Single mutations in an antibody Fv against a RidA family protein from Pseudonocardiaceae

The target is a RidA family protein from Pseudonocardiaceae.

Target sequence: MAIVSAHSFGFEAEKTYGYSQSYRVGDTVHVSGQLAWDADGNFVEGTFADQVERTFANIDRVLAHYGAGREQIVQDFTVVVDLPTWFGEFSALHVAYYGDHRPASTICGVVALAFPGQLVEINAVLALGA

Starting Fv, VH then VL, each chain numbered straight through from its first residue: VH: QVQLVESGGGLVKPGGSLRLSCVSSGFNLEEYRNSWVRQAPGGGLEWVANIGPGLGIPYYVDSVKGRFTSSRDNTKNSLFLQLNSLRAEDTGIYYCTRITFPVSNWGQGTLVTVSS VL: DVVLTQSPLSLPVILGQPASISCRSSQSLLQADGNILLNWFQQRPGQSPRRLIYKGSNLDSGVPERFSGSGSGTDFTLEISRVEAEDVGIYYCMQDFRIEYTFGQGTKVEIK

Predicted starting complex, target first:
């Protein structure tokens, strides 16, 4: 039976809404949608660019738990409120985050996200053996 | 008590270099977007660079790209701006700033003079 | 590139009277969460800039209530309901909607 383990930041929201920060199955890690939350799990209001950079920093926090680098992110999925306005800025921030690494990526526009003022959310899949 | 303190300004000839520093107390620089804003003598405010929260991705105004480098040292809670290939039009007071939704903080500024 | 155009560039004022400064943006500054990402700064002679208004209309901490900001996604106004002697200085609008910030040209306010 493959390794199966869940990872938590200890946020109250994880219990309230019933989710884990990531879930490892063998050498694959499924990273729950990250967003612009602080260390205590509170949403941090901000400009679009600030929310994206905080979201990527929170993805890095999950990577650190597994001793993984950004080059082990094989897939990401981004949702954005008002995507036409932000696509250019998101694309630039996405390139800056990954550098030469090019994950399989999806981005789409949505009407709303879970927190008032939330503009972006990103989930990811890690390959630890890669 | 929040404070931003710039240093490293001075008189330099065209083509020269300076390194500006900004030390923060009362908040952690890595948690916020921080900026350098300059003001020419008798002139208006011009954004020069910022560095983002967490990741520290720098952005620059077009006129300084390739010449200026912004960086952050989280262990010293310090922001740096390396000014290379300086030109006369770079002369001005350089401010270190935090501009966020509930708070705005500015240093006292440090004077950079580029003159032959 | 977001261009902010202030009007007027020089504003002589009378103590105790209202004053108004306009700022026009080349593109909308309205974020999808409803926030308008325009700021107003005051620079008194010989001092660092100080923010007066953020999010288009929110008064910054310690700013007198005689200052107010209003506007749409492209047209913005800073108002001083009753000018005081300490209001002399240069006023700037600034956008933080895009990652590369821009300022207006400034409006010099001086007592007649």
């Amino acid at each position: 039976m493959a390794i199966v383990s869940a990872h938590s930041f200890g946020f109250e929201a994880e219990k309230t809404y019933g989710y884990s920060q990531s879930y490892r199955v063998g050498d694959t890690v499924h990273v729950s949608g990250q967003l612009a939350w602080d260390a205590d799990g509170n949403f941090v209001e901000g400009t679009f660019a600030d929310q994206v950079e905080r979201t990527f920093a929170n993805i890095d926090r999950v990577l650190a738990h597994y001793g993984a680098g950004r080059e082990q992110i094989v897939q990401d999925f981004t949702v954005v409120v008002d995507l036409p306005t932000w696509f250019g800025e998101f694309s630039a921030l996405h390139v800056a985050y990954y550098g030469d690494h090019r994950p399989a990526s999806t981005i789409c526009g949505v009407v709303a996200l879970a927190f008032p003022g939330q503009l972006v959310e990103i989930n990811a899949v890690l390959a630890l053996g890669a | 008590q929040v404070q931003l303190v710039e240093s490293g300004g001075g008189l330099v000839k065209p083509g020269g270099s300076l390194r500006l520093s900004c030390v923060s107390s009362g908040f952690n620089l890595e948690e916020y977007r921080n900026s350098w804003v300059r003001q020419a003598p008798g002139g208006g405010l011009e954004w020069v660079a910022n560095i983002g929260p967490g990741l520290g991705i720098p952005y620059y105004v077009d006129s300084v790209k390739g010449r200026f480098t912004s960086s952050r040292d989280n262990t010293k809670n310090s922001l740096f701006l390396q000014l290379n290939s300086l030109r006369a039009e770079d002369t001005g007071i350089y401010y270190c700033t935090r501009i966020t939704f509930p708070v705005s903080n500015w240093g006292q500024g440090t004077l950079v003079t580029v003159s032959s | 590139d977001v261009v902010l155009t202030q009007s007027p560039l020089s504003l002589p004022v009378i103590l105790g009277q209202p004053a108004s400064i306009s700022c026009r943006s080349s593109q909308s500054l309205l974020q999808a969460d409803g926030n308008i990402l325009l700021n107003w700064f005051q620079q008194r002679p010989g001092q660092s800039p100080r923010r007066l208004i953020y999010k288009g209309s929110n008064l910054d901490s310690g700013v007198p209530e005689r200052f107010s900001g209003s506007g749409s996604g492209t047209d913005f106004t800073l108002e001083i309901s009753r000018v005081e002697a300490e209001d002399v200085g240069i006023y700037y609008c600034m956008q933080d909607f895009r990652i590369e910030y821009t300022f207006g040209q400034g409006t010099k306010v001086e007592i007649k």

Everything said here about binding, poses and contacts alike, comes from computed structure predictions, and none of it has been measured.

Round 1 put L37D into VL, in CDR-L1. The mutation was disfavored by the calculation, so the working design stayed as it was. Leu37 had been packed against the target's Thr47, while Asp37 had no lasting contact with the target. VL Asp96 moved onto Thr47, but VL Gln31 lost its packing on the target's Leu119. A likely reason is that a small charged side chain could not replace the nonpolar surface of leucine.

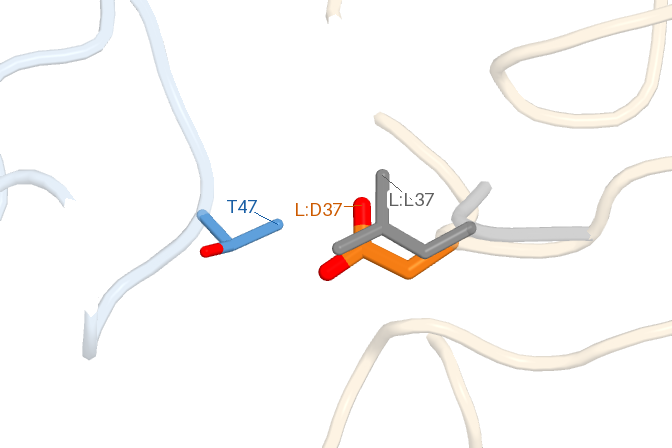
VL L37D with the target's Thr47, showing the old side chain in gray, the new one in orange and the target residue in blue. Only one of the repeated predictions is pictured each time, with dashes for its possible hydrogen bonds; the discussion ignores those that don't recur across predictions.

Round 2 took the same loop and made VL Q31W. This was predicted to diminish binding severely, and it was not kept. The Gln31 side chain had hydrogen-bonded to the backbone of the target's Gly46 and Phe48 and packed on Leu119. Trp31 packed on Thr47, Trp86 and Leu119, but both hydrogen bonds were gone, and VL Asp33 and Leu37 lost their contacts with Gly117 and Thr47. The extra aromatic surface probably did not pay for the lost polar bonds.

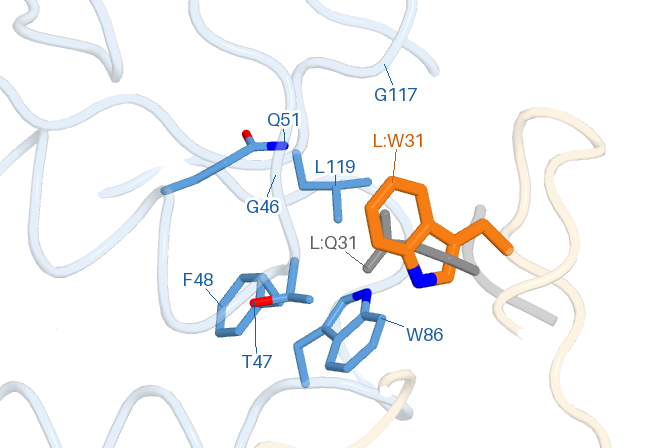
VL Q31W with the target's Gly46, Thr47, Phe48, Gln51, Trp86, Gly117 and Leu119.

Round 3 moved to CDR-H2 with VH I57N. The calculation saw no real difference, and the working design was left alone. Ile57 had packed on the target's Glu53 and Ala96. Asn57 kept Ala96 and hydrogen-bonded to Arg70, while VH Glu31 lost its backbone hydrogen bond to the target's Arg54 and VH Pro53 let go of Asp50 and Arg54. Perhaps the new polar bond offset the lost nonpolar contact.

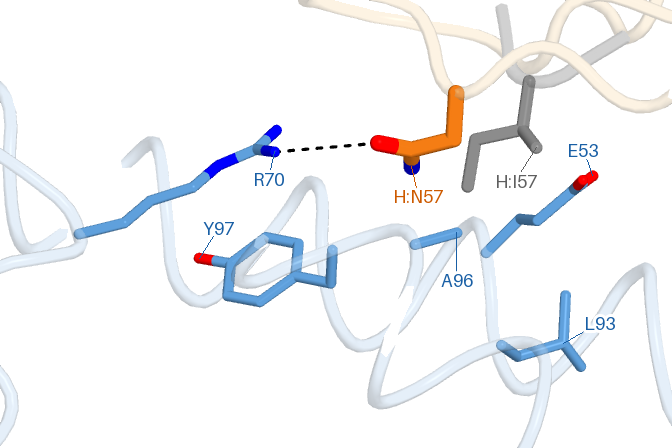
VH I57N with the target's Glu53, Arg70, Leu93, Ala96 and Tyr97.

Round 4 tried VH L55M, also in CDR-H2. By the score it was level with the working design, which was therefore retained. Leu55 had packed on the target's Phe56, Ala57 and Tyr97; Met55 was left with only a faint touch on Arg70, and VH Pro53 again lost Asp50 and Arg54. Those losses would suggest a worse result, so the contacts do not explain the tie.

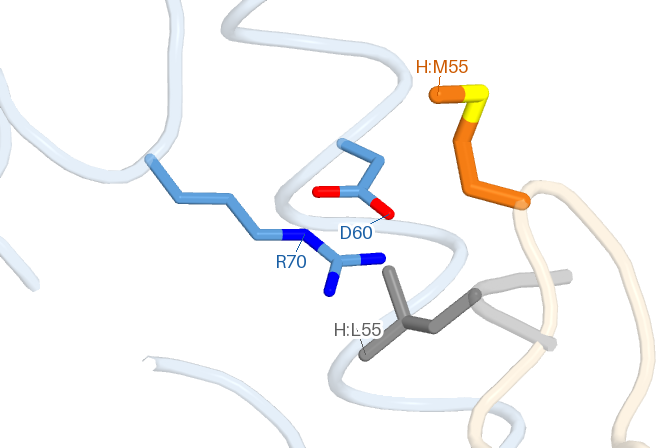
VH L55M with the target's Asp60 and Arg70, the old binder laid onto the new pose.

Round 5 made VH R33Y in CDR-H1. It was far inferior by the score and was dropped. Arg33 had formed salt bridges with the target's Asp50 and Glu53. Tyr33 packed on Ala49 and Asp50 and hydrogen-bonded to Glu53, but it carries no positive charge. Losing that charge opposite two acidic residues is the probable cause, though VH Pro53 and Leu55 also gave up contacts.

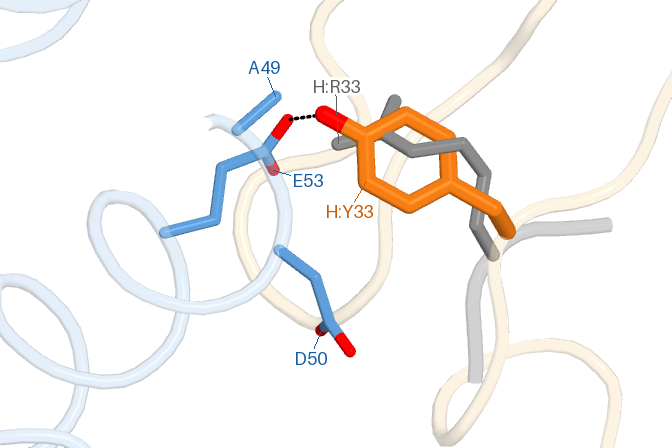
VH R33Y with the target's Ala49, Asp50 and Glu53.

Round 6 made VL D96N in CDR-L3. It came out about even, so nothing was carried forward. Asp96 only grazed the target's Thr47, and Asn96 did the same. Removing a negative charge seems to have mattered little where the side chain had so little contact to begin with.

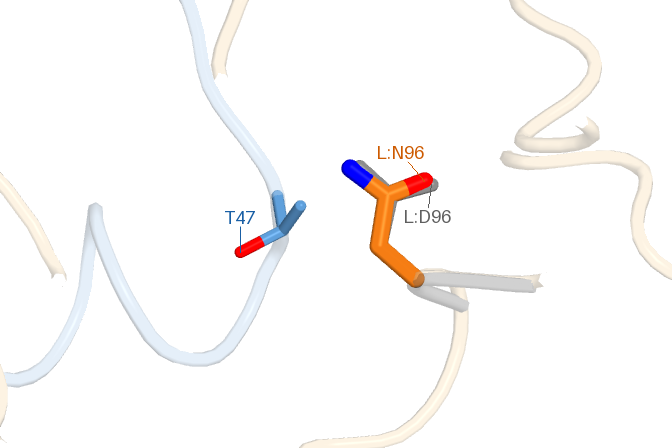
VL D96N with the target's Thr47.

Round 7 changed VH Tyr59, near the end of CDR-H2, through Y59D. Neither version was clearly favored, and the working design stood. Tyr59 had packed on the target's Leu93, whereas Asp59 had no stable contact. VH Pro53 lost Asp50 and Arg54, and VH Leu55 lost Phe56. On the other side of the ledger, VH Arg33 packed on Glu53, VL Asp96 packed on Thr47 and VL Arg98 formed a salt bridge with Glu89. These gains may have balanced the losses.

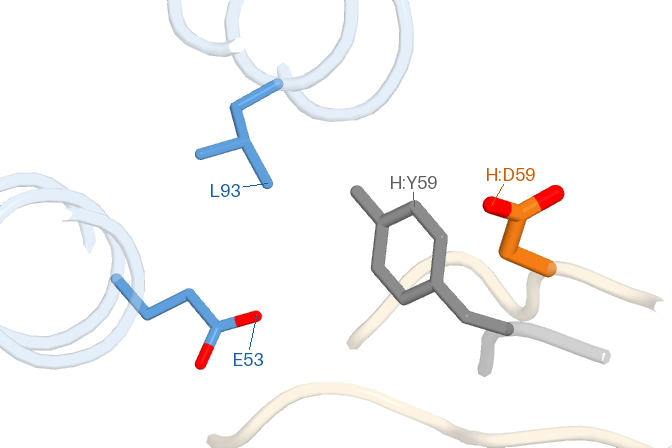
VH Y59D with the target's Glu53 and Leu93.

Round 8 placed a large side chain in CDR-H2 with VH G52R. It was expected to hurt, and the glycine was kept. Gly52 had made only slight contact with the target's Glu53, and Arg52 packed on it. Meanwhile VH Arg33 lost its salt bridge with that same Glu53, VH Glu31 lost its backbone bond to Arg54, and VH Pro53 lost Asp50. The newcomer probably competed with Arg33 for one acidic residue.

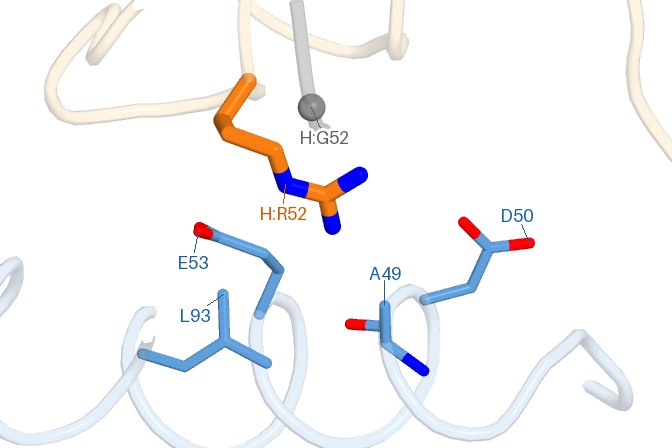
VH G52R with the target's Ala49, Asp50, Glu53 and Leu93.

Round 9 altered another CDR-H2 glycine, with VH G54L. It was predicted to boost binding, and Leu54 was carried forward into the working design. Gly54 had hardly met the target's Ala57; Leu54 packed on both Ala57 and Arg54. VH Glu31 also gained a salt bridge with the target's Arg54, and VH Leu55 packed on Glu53. The simplest reading is that leucine supplied nonpolar surface that glycine lacks.

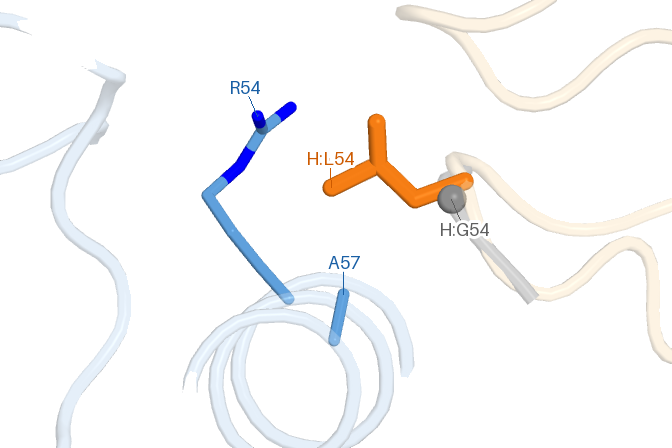
VH G54L with the target's Arg54 and Ala57.

Round 10 returned to CDR-L1 with VL Q31R, now alongside VH Leu54. This was superior by the score, and Arg31 joined the working design. The Gln31 side chain had bonded to the backbone of the target's Gly46 and Phe48 and packed on Leu119. Arg31 kept the bond to Gly46 and the packing on Leu119, and added packing on Trp86. Elsewhere, VH Gly56 and Ile57 gained backbone hydrogen bonds to Glu53, while VL Asn35 lost its bond to Glu45. Arginine, unlike the tryptophan of round 2, could reach Trp86 and still hydrogen-bond, which may be why it did better.

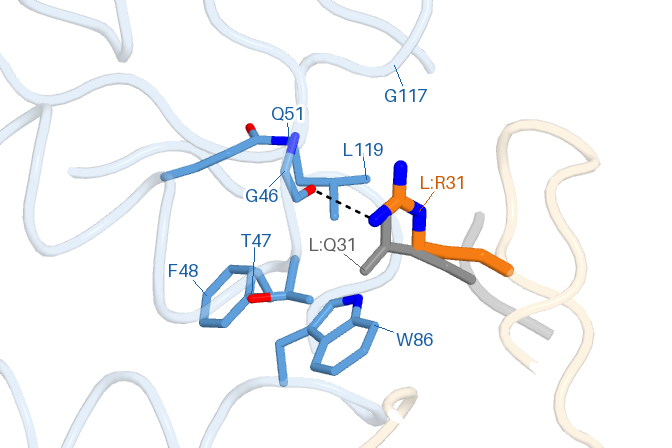
VL Q31R with the target's Gly46, Thr47, Phe48, Gln51, Trp86, Gly117 and Leu119.

Round 11 trimmed an aromatic in CDR-H3 with VH F101L. The calculation called it a near tie, and phenylalanine stayed. Phe101 packed on the target's Glu45, Gly46 and Thr47; Leu101 held the first two and lost Thr47. The backbone bond from VH Gly56 to Glu53 also disappeared. Leucine is still nonpolar, which probably preserved most of what this position contributes.

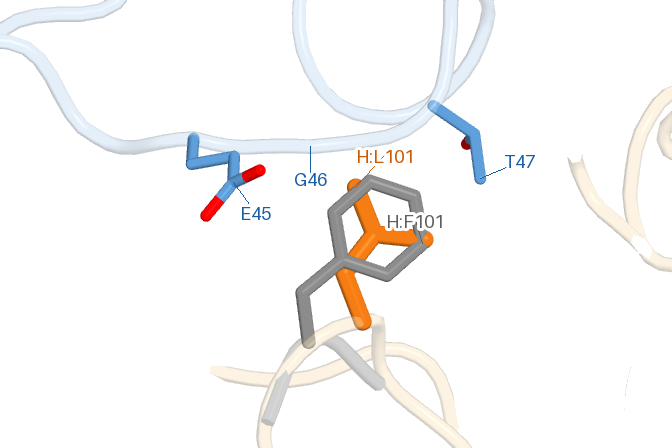
VH F101L with the target's Glu45, Gly46 and Thr47.

Round 12 changed the next residue, with VH P102S. There was again little to separate the two, and the working design was unchanged. Neither Pro102 nor Ser102 had a stable contact with the target, which fits the flat result. The VH Gly56 backbone bond to Glu53 was lost here too.

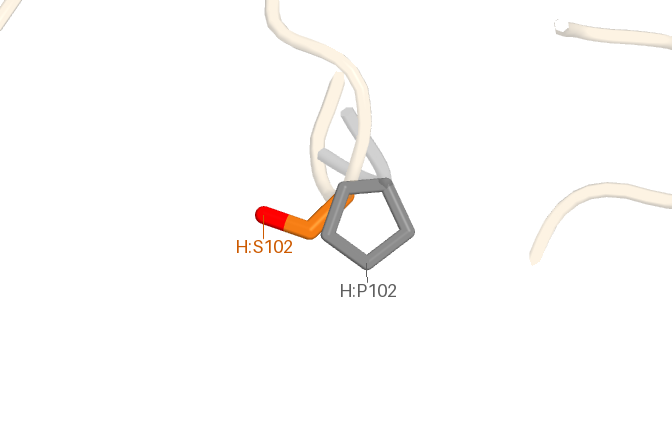
VH P102S, with no target residue close enough to be drawn.

Round 13 made VL I99R in CDR-L3. It scored about the same, so isoleucine was retained. Ile99 packed on the target's Ala49 and Glu89 and made a backbone hydrogen bond to Glu89. Arg99 kept that bond, which does not depend on the side chain, and kept the packing on Glu89, but lost Ala49. VH Leu55 gained Phe56 and Tyr97, while VH Glu31 lost its salt bridge with Arg54. The preserved backbone bond may explain the tolerance.

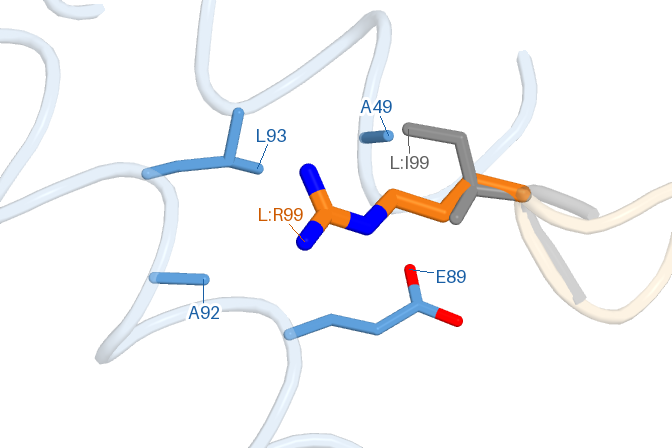
VL I99R with the target's Ala49, Glu89, Ala92 and Leu93.

Round 14 repeated VL D96N, this time with VH Leu54 and VL Arg31 in place. It was neither favored nor disfavored to any clear degree, and Asp96 remained. Both side chains only brushed the target's Thr47, as in round 6. The one other listed change was the loss of VH Gly56's backbone bond to Glu53.

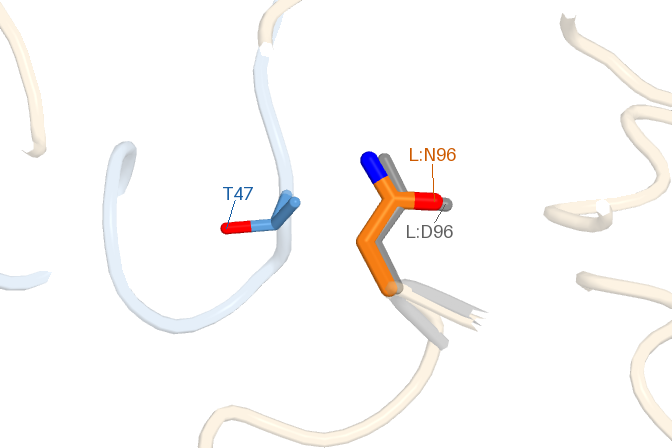
VL D96N with the target's Thr47, in the design carrying VH Leu54 and VL Arg31.

Round 15 went back to CDR-H2 with VH L55K. It was strongly disfavored by the calculation and was rejected. Leu55 had packed on the target's Glu53 and Ala57. Lys55 instead sat near Arg70, positive beside positive, and the backbone bonds from VH Gly56 and Ile57 to Glu53 were lost, along with Ile57's packing on Leu93. Charge repulsion is the likeliest reason.

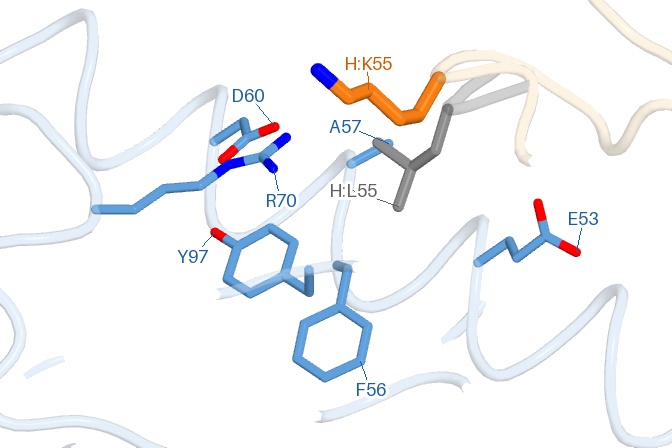
VH L55K with the target's Glu53, Phe56, Ala57, Asp60, Arg70 and Tyr97.

Round 16 made VL A32S in CDR-L1. The prediction was a draw, and alanine stayed. Ala32 lightly touched the target's Val81 and Asp82; Ser32 did likewise and also reached Leu119. So small a change at the edge of the contact would not be expected to shift much.

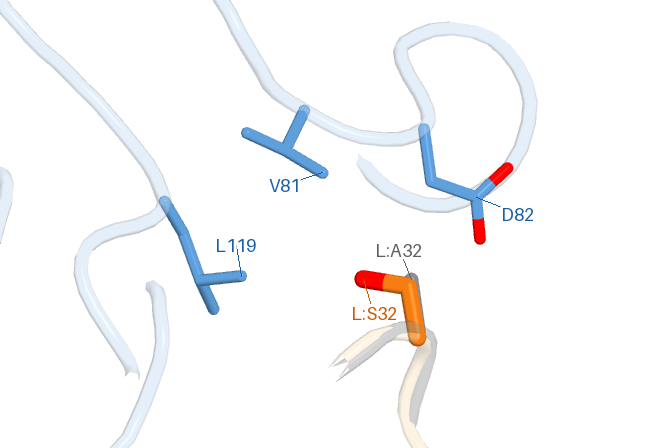
VL A32S with the target's Val81, Asp82 and Leu119.

Round 17 made VH L55Y. It was expected to hurt badly, and leucine was kept. Tyr55 hydrogen-bonded to the target's Asp60 and Arg70 and packed on Arg70, but the leucine's contacts with Glu53 and Ala57 were gone, as were the same VH Gly56 and Ile57 contacts lost with lysine. The new polar bonds apparently did not make up for this.

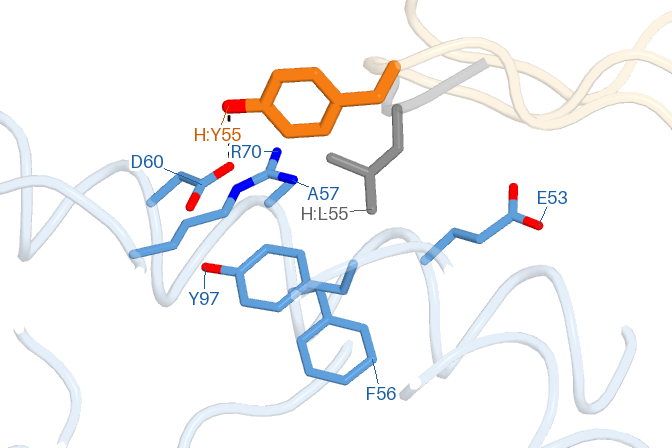
VH L55Y with the target's Glu53, Phe56, Ala57, Asp60, Arg70 and Tyr97.

The best design overall was therefore the start plus VH G54L and VL Q31R, and it was predicted to be far superior to the starting Fv.

Final Fv, VH then VL: VH: QVQLVESGGGLVKPGGSLRLSCVSSGFNLEEYRNSWVRQAPGGGLEWVANIGPLLGIPYYVDSVKGRFTSSRDNTKNSLFLQLNSLRAEDTGIYYCTRITFPVSNWGQGTLVTVSS VL: DVVLTQSPLSLPVILGQPASISCRSSQSLLRADGNILLNWFQQRPGQSPRRLIYKGSNLDSGVPERFSGSGSGTDFTLEISRVEAEDVGIYYCMQDFRIEYTFGQGTKVEIK

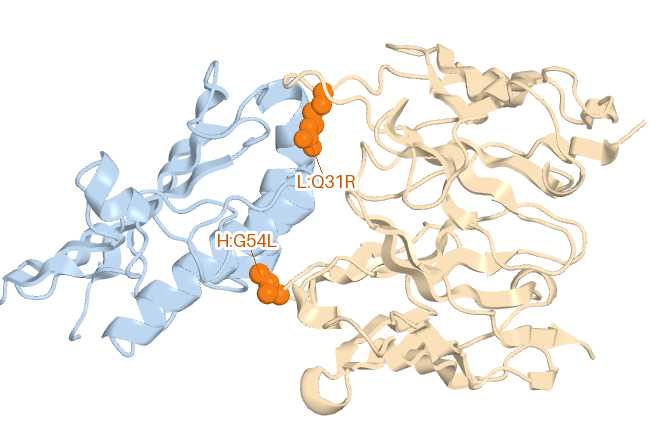
The whole final complex, with the target in pale blue, the binder in pale orange and the side chains that differ from the start as orange spheres.

For this target, the predictions favor a positive charge at VH 33, facing Asp50 and Glu53; tyrosine there was far worse. Next to it, VH 54 gained from a nonpolar leucine over Arg54 and Ala57, whereas arginine at VH 52 disturbed the same area. VH 55 should stay nonpolar: lysine and tyrosine both failed badly near Arg70, while methionine, tried before the two gains, was tolerated.

On the light chain, VL 31 wants a long side chain that can hydrogen-bond to the Gly46 backbone and also lie on Trp86 and Leu119. Arginine did both; tryptophan only packed. VL 37 favored leucine over aspartate beside Thr47. VH 57, 59, 101 and 102 and VL 32, 96 and 99 each tolerated the one substitution tried, so they look like places to adjust other properties, although a tie in a prediction is weak evidence. The main things to avoid are giving up the charge at VH 33, putting charge or bulky polar groups at VH 55, and trading the hydrogen bond at VL 31 for aromatic surface alone.